The target is an antibiotic biosynthesis monooxygenase from Alphaproteobacteria.

Target sequence: MSKHALFLHHRTKPGARDAVQQVWQKHMQPAIEANEGHEVYVYSFGIGPDTICAFQVYGSAEDANAFLKIPAYLAYELEVAPLLDGPPHVEVLRPQWIKGKSFAQPGPVKL

Starting binder sequence: QRRRRSSRRERREEEYQRMWRELQEVARKIVRLMREAEGGGGPSPEEEEKLRELLAMFRRMLFELRAFQ

Predicted structure:
């Protein structure tokens, strides 16, 4: 099976972007860290104040579908929905080439 | 020509937005009920059944929304 990728684009309500990230950190981050089906996940703030983008790569479409069924995903969607300023836009992608580097661990000092 | 394609895309986008607003309303009801139950020392059996029904509805609506894309 070819690799399966998603690009998600969210608009949050004004001032809600940090709250959306906190909901994501609570539910999605631990589930993604534990999920072998996720090969890449990049969670990004857009340059504008109300935009979040997530790029993710799964080993297969089956892996992507399986992730949608876990309880953590439902909890995330439930808690985040009131904070968004519209539905996410999702684009399904088939990666043709990927380069990655080892990423440094975060330092001991928080923001 | 461009207007005709835009109109079709516009109607599909409008339906997608409506589906999402309905999902969002169900989510708000669930969150409100959970907060009220916590304030009252936890959900009653009736509140628990209502929460289960609303969560099942939310899951179905979420599936339909993703299939729409």
């Amino acid at each position: 099976m070819s690799k399966h990728a998603l690009f998600l684009h969210h608009r949050t309500k004004p001032g809600a972007r940090d709250a959306v990230q906190q909901v994501w950190q609570k539910h999605m981050q631990p589930a993604i860290e534990a999920n072998e089906g996720h090969e890449v996940y990049v969670y990004s703030f857009g340059i504008g104040p109300d935009t979040i983008c997530a790029f993710q790569v799964y080993g297969s479409a089956e892996d992507a579908n399986a992730f949608l069924k876990i309880p953590a995903y439902l909890a995330y969607e439930l808690e985040v929905a009131p904070l968004l300023d519209g539905p996410p836009h999702v684009e399904v992608l088939r990666p043709q080439w990927i380069k990655g580097k080892s990423f440094a661990q975060p330092g001991p000092v928080k923001l | 020509q461009r207007r005709r394609r835009s109109s079709r895309r516009e109607r599909r986008e409008e339906e997608y937005q409506r589906m999402w607003r309905e999902l969002q309303e169900v989510a708000r009801k669930i969150v409100r009920l959970m907060r009220e139950a916590e304030g009252g020392g936890g959900p009653s059996p009736e509140e628990e059944e209502k929460l289960r029904e609303l969560l099942a509805m939310f899951r179905r609506m979420l599936f339909e929304l993703r299939a729409f894309q």

All the structures and binding effects described here are computed predictions, and none has been measured.

The first mutant puts tyrosine in place of Leu62, on the binder's second helix, and predicted binding is about the same. Leucine rests against the target's Tyr73 and Glu77, and tyrosine keeps both while also reaching Leu74. The site seems to have room for a ring but to gain little from one, so the starting design remains the baseline.

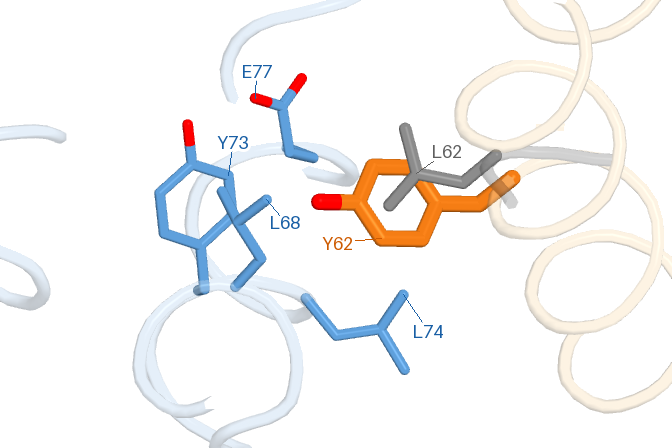
Tyrosine in place of binder Leu62 near target Leu68, Tyr73, Leu74 and Glu77, with the old side chain gray, the new one orange and the target's residues blue. These views use one predicted model apiece and draw its polar contacts as dashes; a bond that most other predictions lack is treated as absent in the text.

One turn back along that helix, glutamine in place of Phe58 makes predicted binding much weaker. The phenylalanine lies across Leu74, Glu77 and Leu78 on a target helix, whereas the mutant cannot be placed reliably on the target. A polar amide is probably a poor cover for two greasy leucines. Phe58 stays.

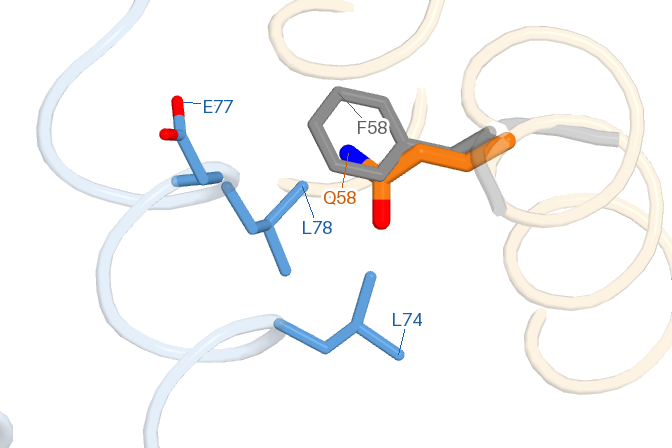
Glutamine in place of binder Phe58, overlaid on the baseline pose beside target Leu74, Glu77 and Leu78.

Serine in place of Ala27, on the binder's first helix, is predicted to destabilize the complex. Alanine's methyl group touches the target's Pro82, and with serine the binding position becomes uncertain. The proline ring offers a hydroxyl no hydrogen-bond partner, which may be why so small an addition is costly. The baseline keeps alanine.

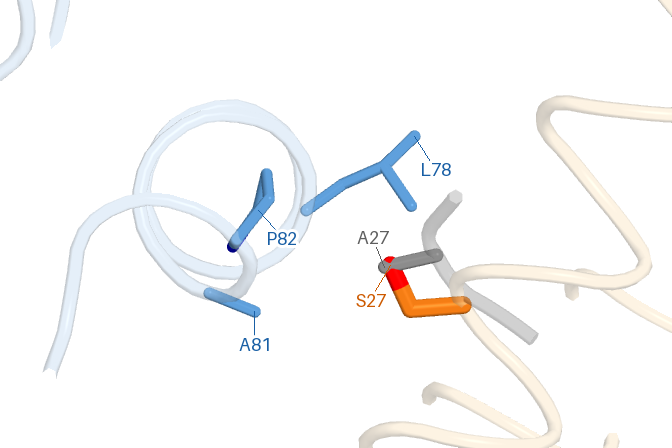
Serine in place of binder Ala27, with target Leu78, Ala81 and Pro82.

With methionine in place of Trp20, also on the first helix, the modelled interface deteriorates sharply. The tryptophan spreads over the target's Ala81 and the loop that follows, touching Leu84, Gly86, Pro87 and Pro88. The mutant has no dependable docked arrangement. Methionine is hydrophobic too, so the likely loss is the broad, rigid face of the ring, and the substitution is dropped.

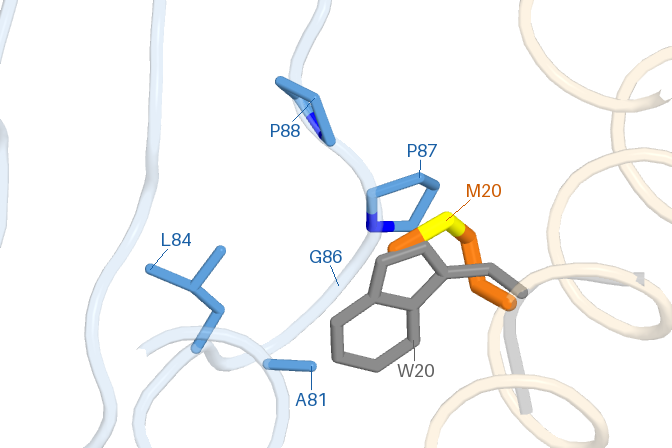
Methionine in place of binder Trp20, overlaid on the baseline pose beside target Ala81, Leu84, Gly86, Pro87 and Pro88.

The next mutant has phenylalanine in place of the binder's Gln24, and its predicted binding is far weaker. Glutamine hydrogen-bonds to the backbone of the target's Ala81 and Leu84, where a helix gives way to a loop, and leans on Ala81 and Pro82. Phenylalanine cannot make those bonds, a plausible reason why the model finds no convincing placement. Gln24 is retained.

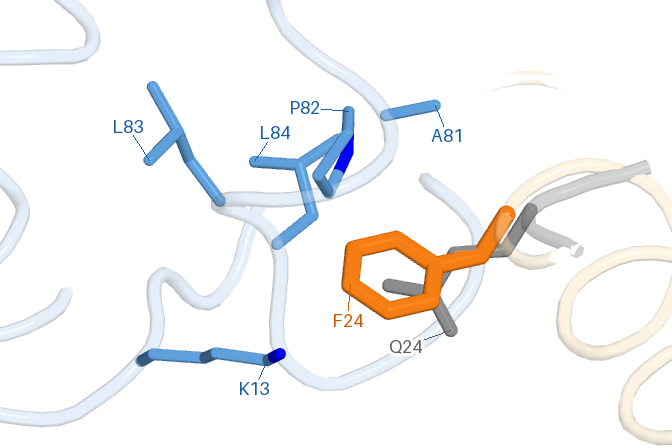
Phenylalanine in place of binder Gln24, overlaid on the baseline pose beside target Lys13, Ala81, Pro82, Leu83 and Leu84.

Glutamate in place of the binder's Ala27 weakens predicted binding. The longer side chain still meets the target's Pro82 and adds Leu78, but binder Gln24 loses its hydrogen bond to the backbone of target Leu84. Binder Arg28 also leaves the like-charged target Lys13, a relief that evidently does not compensate. Taken with serine, this suggests that polar groups suit this nonpolar spot poorly, and alanine stays.

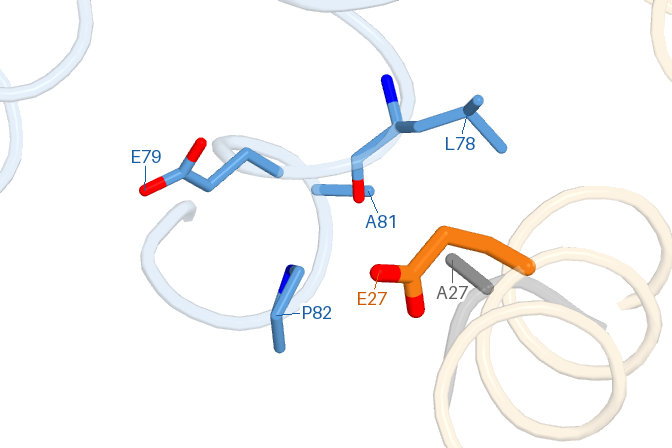
Glutamate in place of binder Ala27, with target Leu78, Glu79, Ala81 and Pro82.

When tryptophan goes in place of Gln17, on the binder's first helix, the modelled interface improves. Glutamine touches only the target's Pro87, while tryptophan covers Gly86 as well. Glycine leaves its backbone exposed and proline stacks readily against aromatic rings, so a flat indole probably suits this loop. The mutant becomes the baseline.

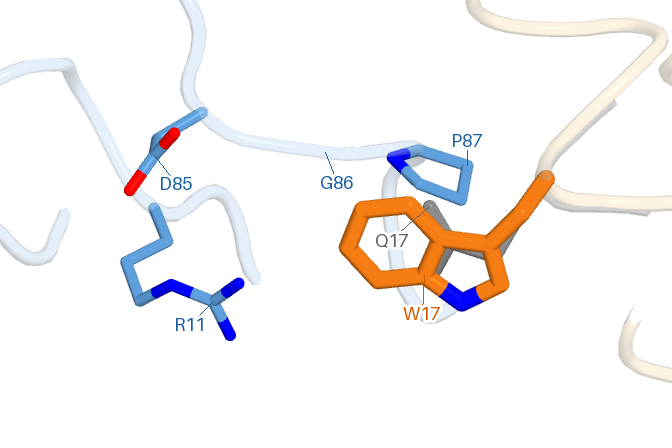
Tryptophan in place of binder Gln17, with target Arg11, Asp85, Gly86 and Pro87.

On this new baseline, phenylalanine in place of the binder's Trp20 is predicted to stabilize the complex. The smaller ring gives up the target's Ala81 but holds Leu84, Gly86 and Pro87, and the binder's Trp17 now reaches target Asp85. Phenylalanine preserves the aromatic face that methionine lacks, and may let the neighboring tryptophan settle more closely onto the loop. Phe20 is carried forward with Trp17.

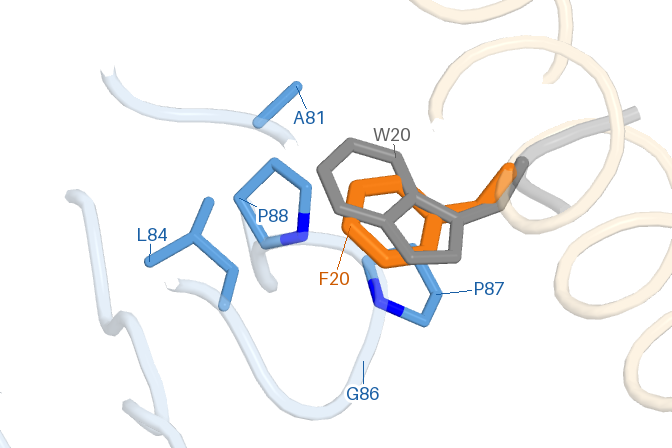
Phenylalanine in place of binder Trp20, with target Ala81, Leu84, Gly86, Pro87 and Pro88.

Predicted binding is weaker with proline in place of Leu55, on the binder's second helix. Leucine only grazes the target's Leu78, and proline makes no lasting contact, so little is lost directly. Proline lacks the backbone hydrogen that a helix needs, however, and it may distort the segment that presents binder Phe58. Leu55 is kept.

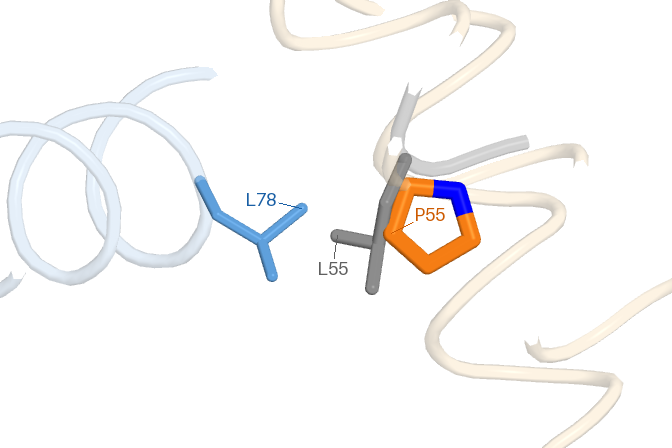
Proline in place of binder Leu55, with target Leu78.

Leucine in place of Val31, on the binder's first helix, gives stronger predicted binding. Valine has no consistent contact with the target, but leucine reaches Leu78, Glu79 and Pro82. One extra carbon appears to be enough to bridge the gap to this largely nonpolar patch, and leucine generally sits better in a helix than valine does. Leu31 joins Trp17 and Phe20 in the baseline.

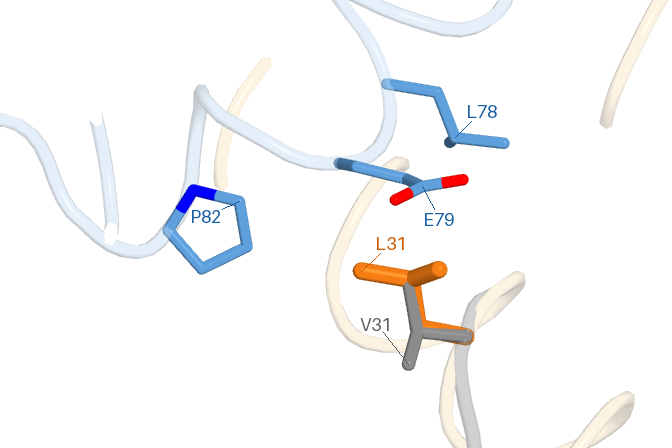
Leucine in place of binder Val31, with target Leu78, Glu79 and Pro82.

Phenylalanine in place of the binder's Gln24, tried again on this baseline, is predicted to destabilize the complex severely. Glutamine still bonds to the backbone of the target's Ala81 and Leu84 and rests on Ala81, and once more the mutant has no trustworthy pose. The added nonpolar contacts on either side apparently cannot make up for exchanging this amide for a bulky ring. Gln24 stays.

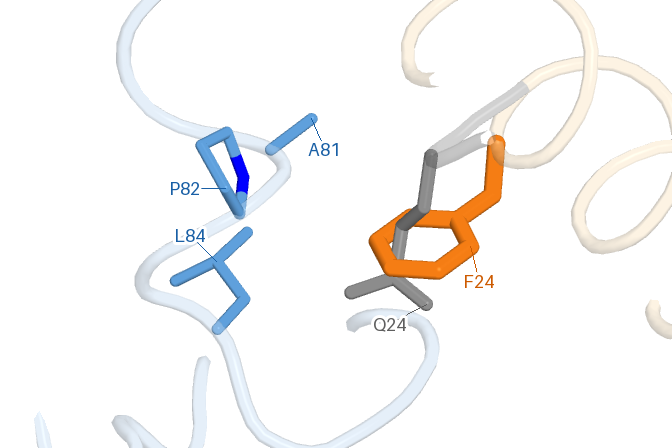
Phenylalanine in place of binder Gln24, with target Ala81, Pro82 and Leu84.

Alanine in place of Glu13, early in the binder's first helix, leaves the modelled interface essentially unchanged. Neither side chain stays in touch with the target, so this position seems to lie outside the binding surface. The baseline keeps its glutamate.

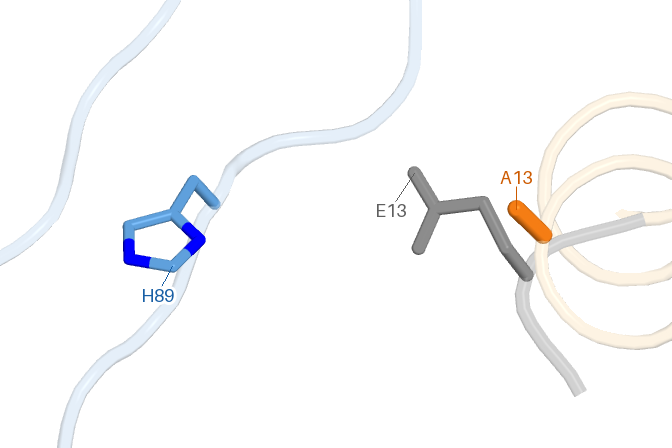
Alanine in place of binder Glu13, with target His89.

A mutant with leucine in place of the binder's Phe20 has much weaker predicted binding. The ring lies against the target's Leu84, Gly86 and Pro87, and without it the model cannot settle on how the proteins meet. Both aromatic residues tried here support the interface, while neither methionine nor leucine does, which points to a need for a flat ring. Phe20 remains.

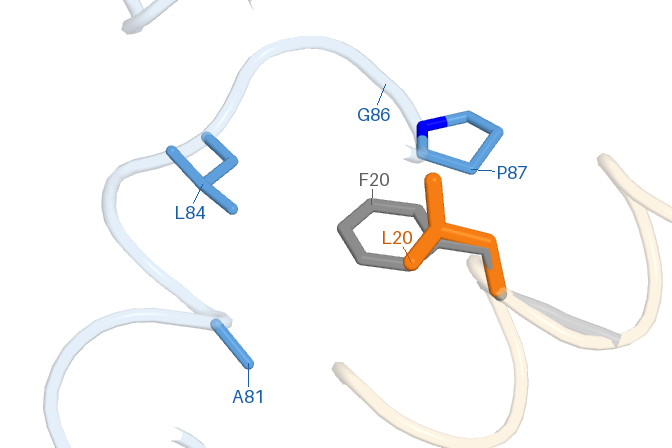
Leucine in place of binder Phe20, overlaid on the baseline pose beside target Ala81, Leu84, Gly86 and Pro87.

Late in the binder's second helix, phenylalanine in place of Arg66 makes little difference to predicted binding. Arginine lies against the target's Leu68, whereas phenylalanine meets Val90 on a strand. Trading one nonpolar partner for another looks like an even exchange, and the substitution is not adopted.

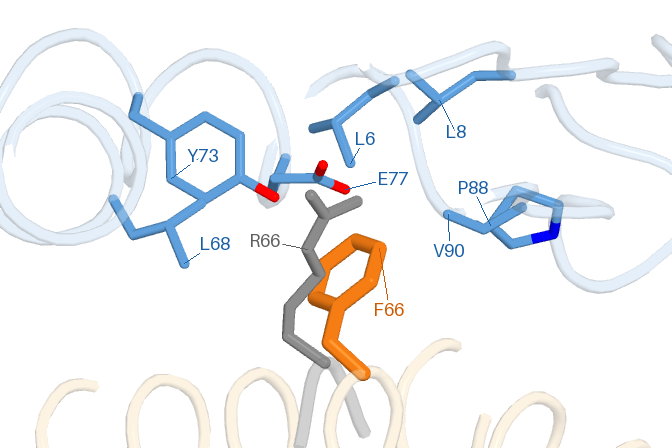
Phenylalanine in place of binder Arg66, with target Leu6, Leu8, Leu68, Tyr73, Glu77, Pro88 and Val90.

The modelled interface deteriorates greatly with asparagine in place of the binder's Leu62. Asparagine forms a hydrogen bond to the target's Glu77 but loses leucine's snug fit against that residue and Tyr73. Since tyrosine is tolerated here, the site probably needs a sizeable nonpolar surface, which one hydrogen bond does not replace. Leu62 stays.

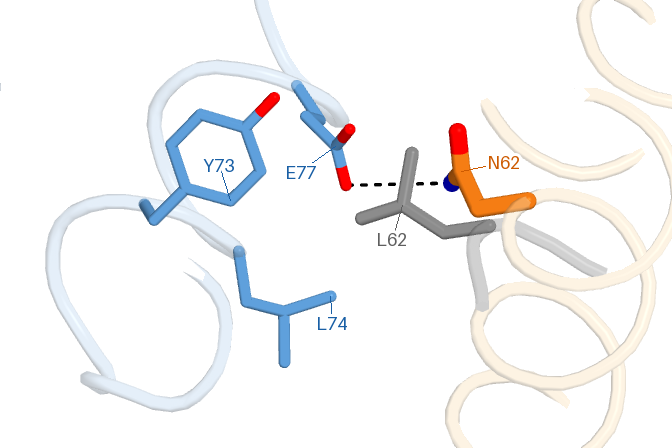
Asparagine in place of binder Leu62, with target Tyr73, Leu74 and Glu77.

Methionine in place of the binder's Phe58 holds predicted binding roughly level. It meets the same target residues as the ring, namely Leu74, Glu77 and Leu78. Glutamine is similar to methionine in length yet fares far worse, so hydrophobic character seems to matter here more than aromaticity. With no clear gain, the baseline keeps Phe58.

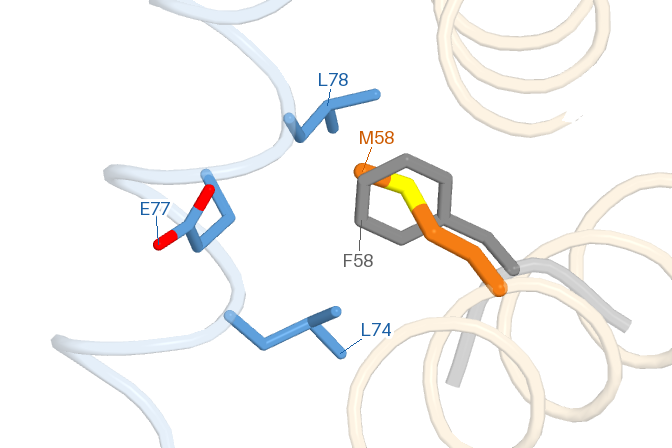
Methionine in place of binder Phe58, with target Leu74, Glu77 and Leu78.

With isoleucine in place of Arg28, on the binder's first helix, the predicted stability of the complex hardly moves. Both side chains touch the target's Pro82, and isoleucine removes a positive charge from beside target Lys13. That might be expected to help, and the contacts do not show why it doesn't. Arg28 is retained.

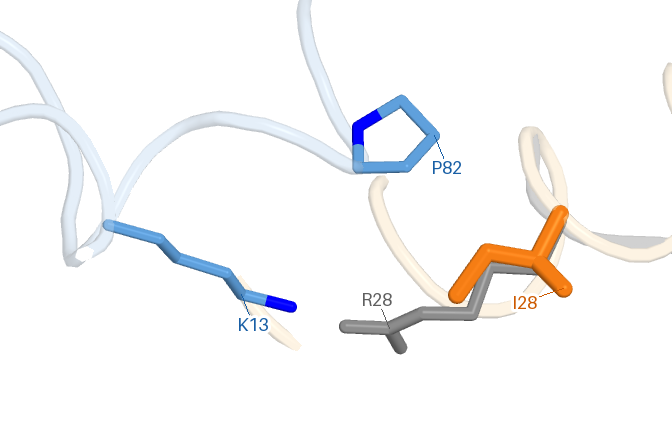
Isoleucine in place of binder Arg28, with target Lys13 and Pro82.

The best design overall has tryptophan in place of Gln17, phenylalanine in place of Trp20 and leucine in place of Val31. Its interface is modelled with confidence, and its predicted binding is much stronger than that of the starting design.

Final binder sequence: QRRRRSSRRERREEEYWRMFRELQEVARKILRLMREAEGGGGPSPEEEEKLRELLAMFRRMLFELRAFQ

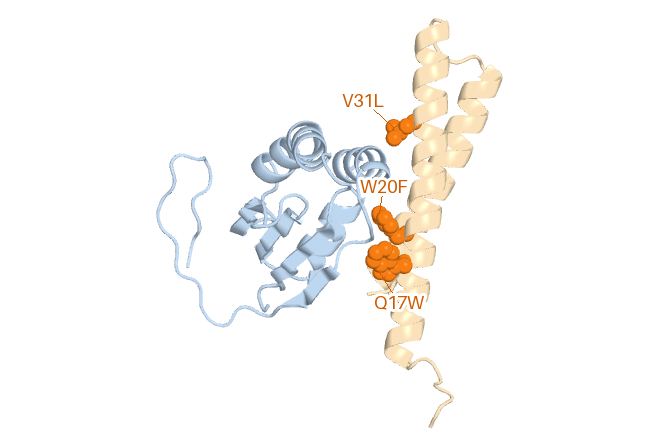
The final complex, with the target pale blue, the binder pale orange and the side chains that differ from the start shown as orange spheres.

Against this target, the predictions favor two binder helices covering a largely nonpolar stretch from Tyr73 to Pro88. On the binder's first helix they favor aromatic rings over the target's loop at Gly86 and Pro87, with tryptophan at position 17 and phenylalanine at 20. Next to them, binder Tyr16, which is never varied, touches target Pro87 and hydrogen-bonds to the backbone of Pro88. Further along the binder, the preferred residues are glutamine at 24 to bond with the target's backbone, a small nonpolar alanine at 27 against target Pro82, and leucine at 31 to reach target Leu78, Glu79 and Pro82.

On the second helix, the predictions favor substantial hydrophobic side chains facing the target's Tyr73, Leu74, Glu77 and Leu78: phenylalanine or methionine at 58, and leucine or tyrosine at 62. Binder positions 13, 28 and 66 tolerate the one alternative tried at each. The changes predicted to weaken binding, and so best avoided, are a nonaromatic side chain at 20, phenylalanine at 24, polar residues at 27, polar amides at 58 or 62, and proline within the helix at 55.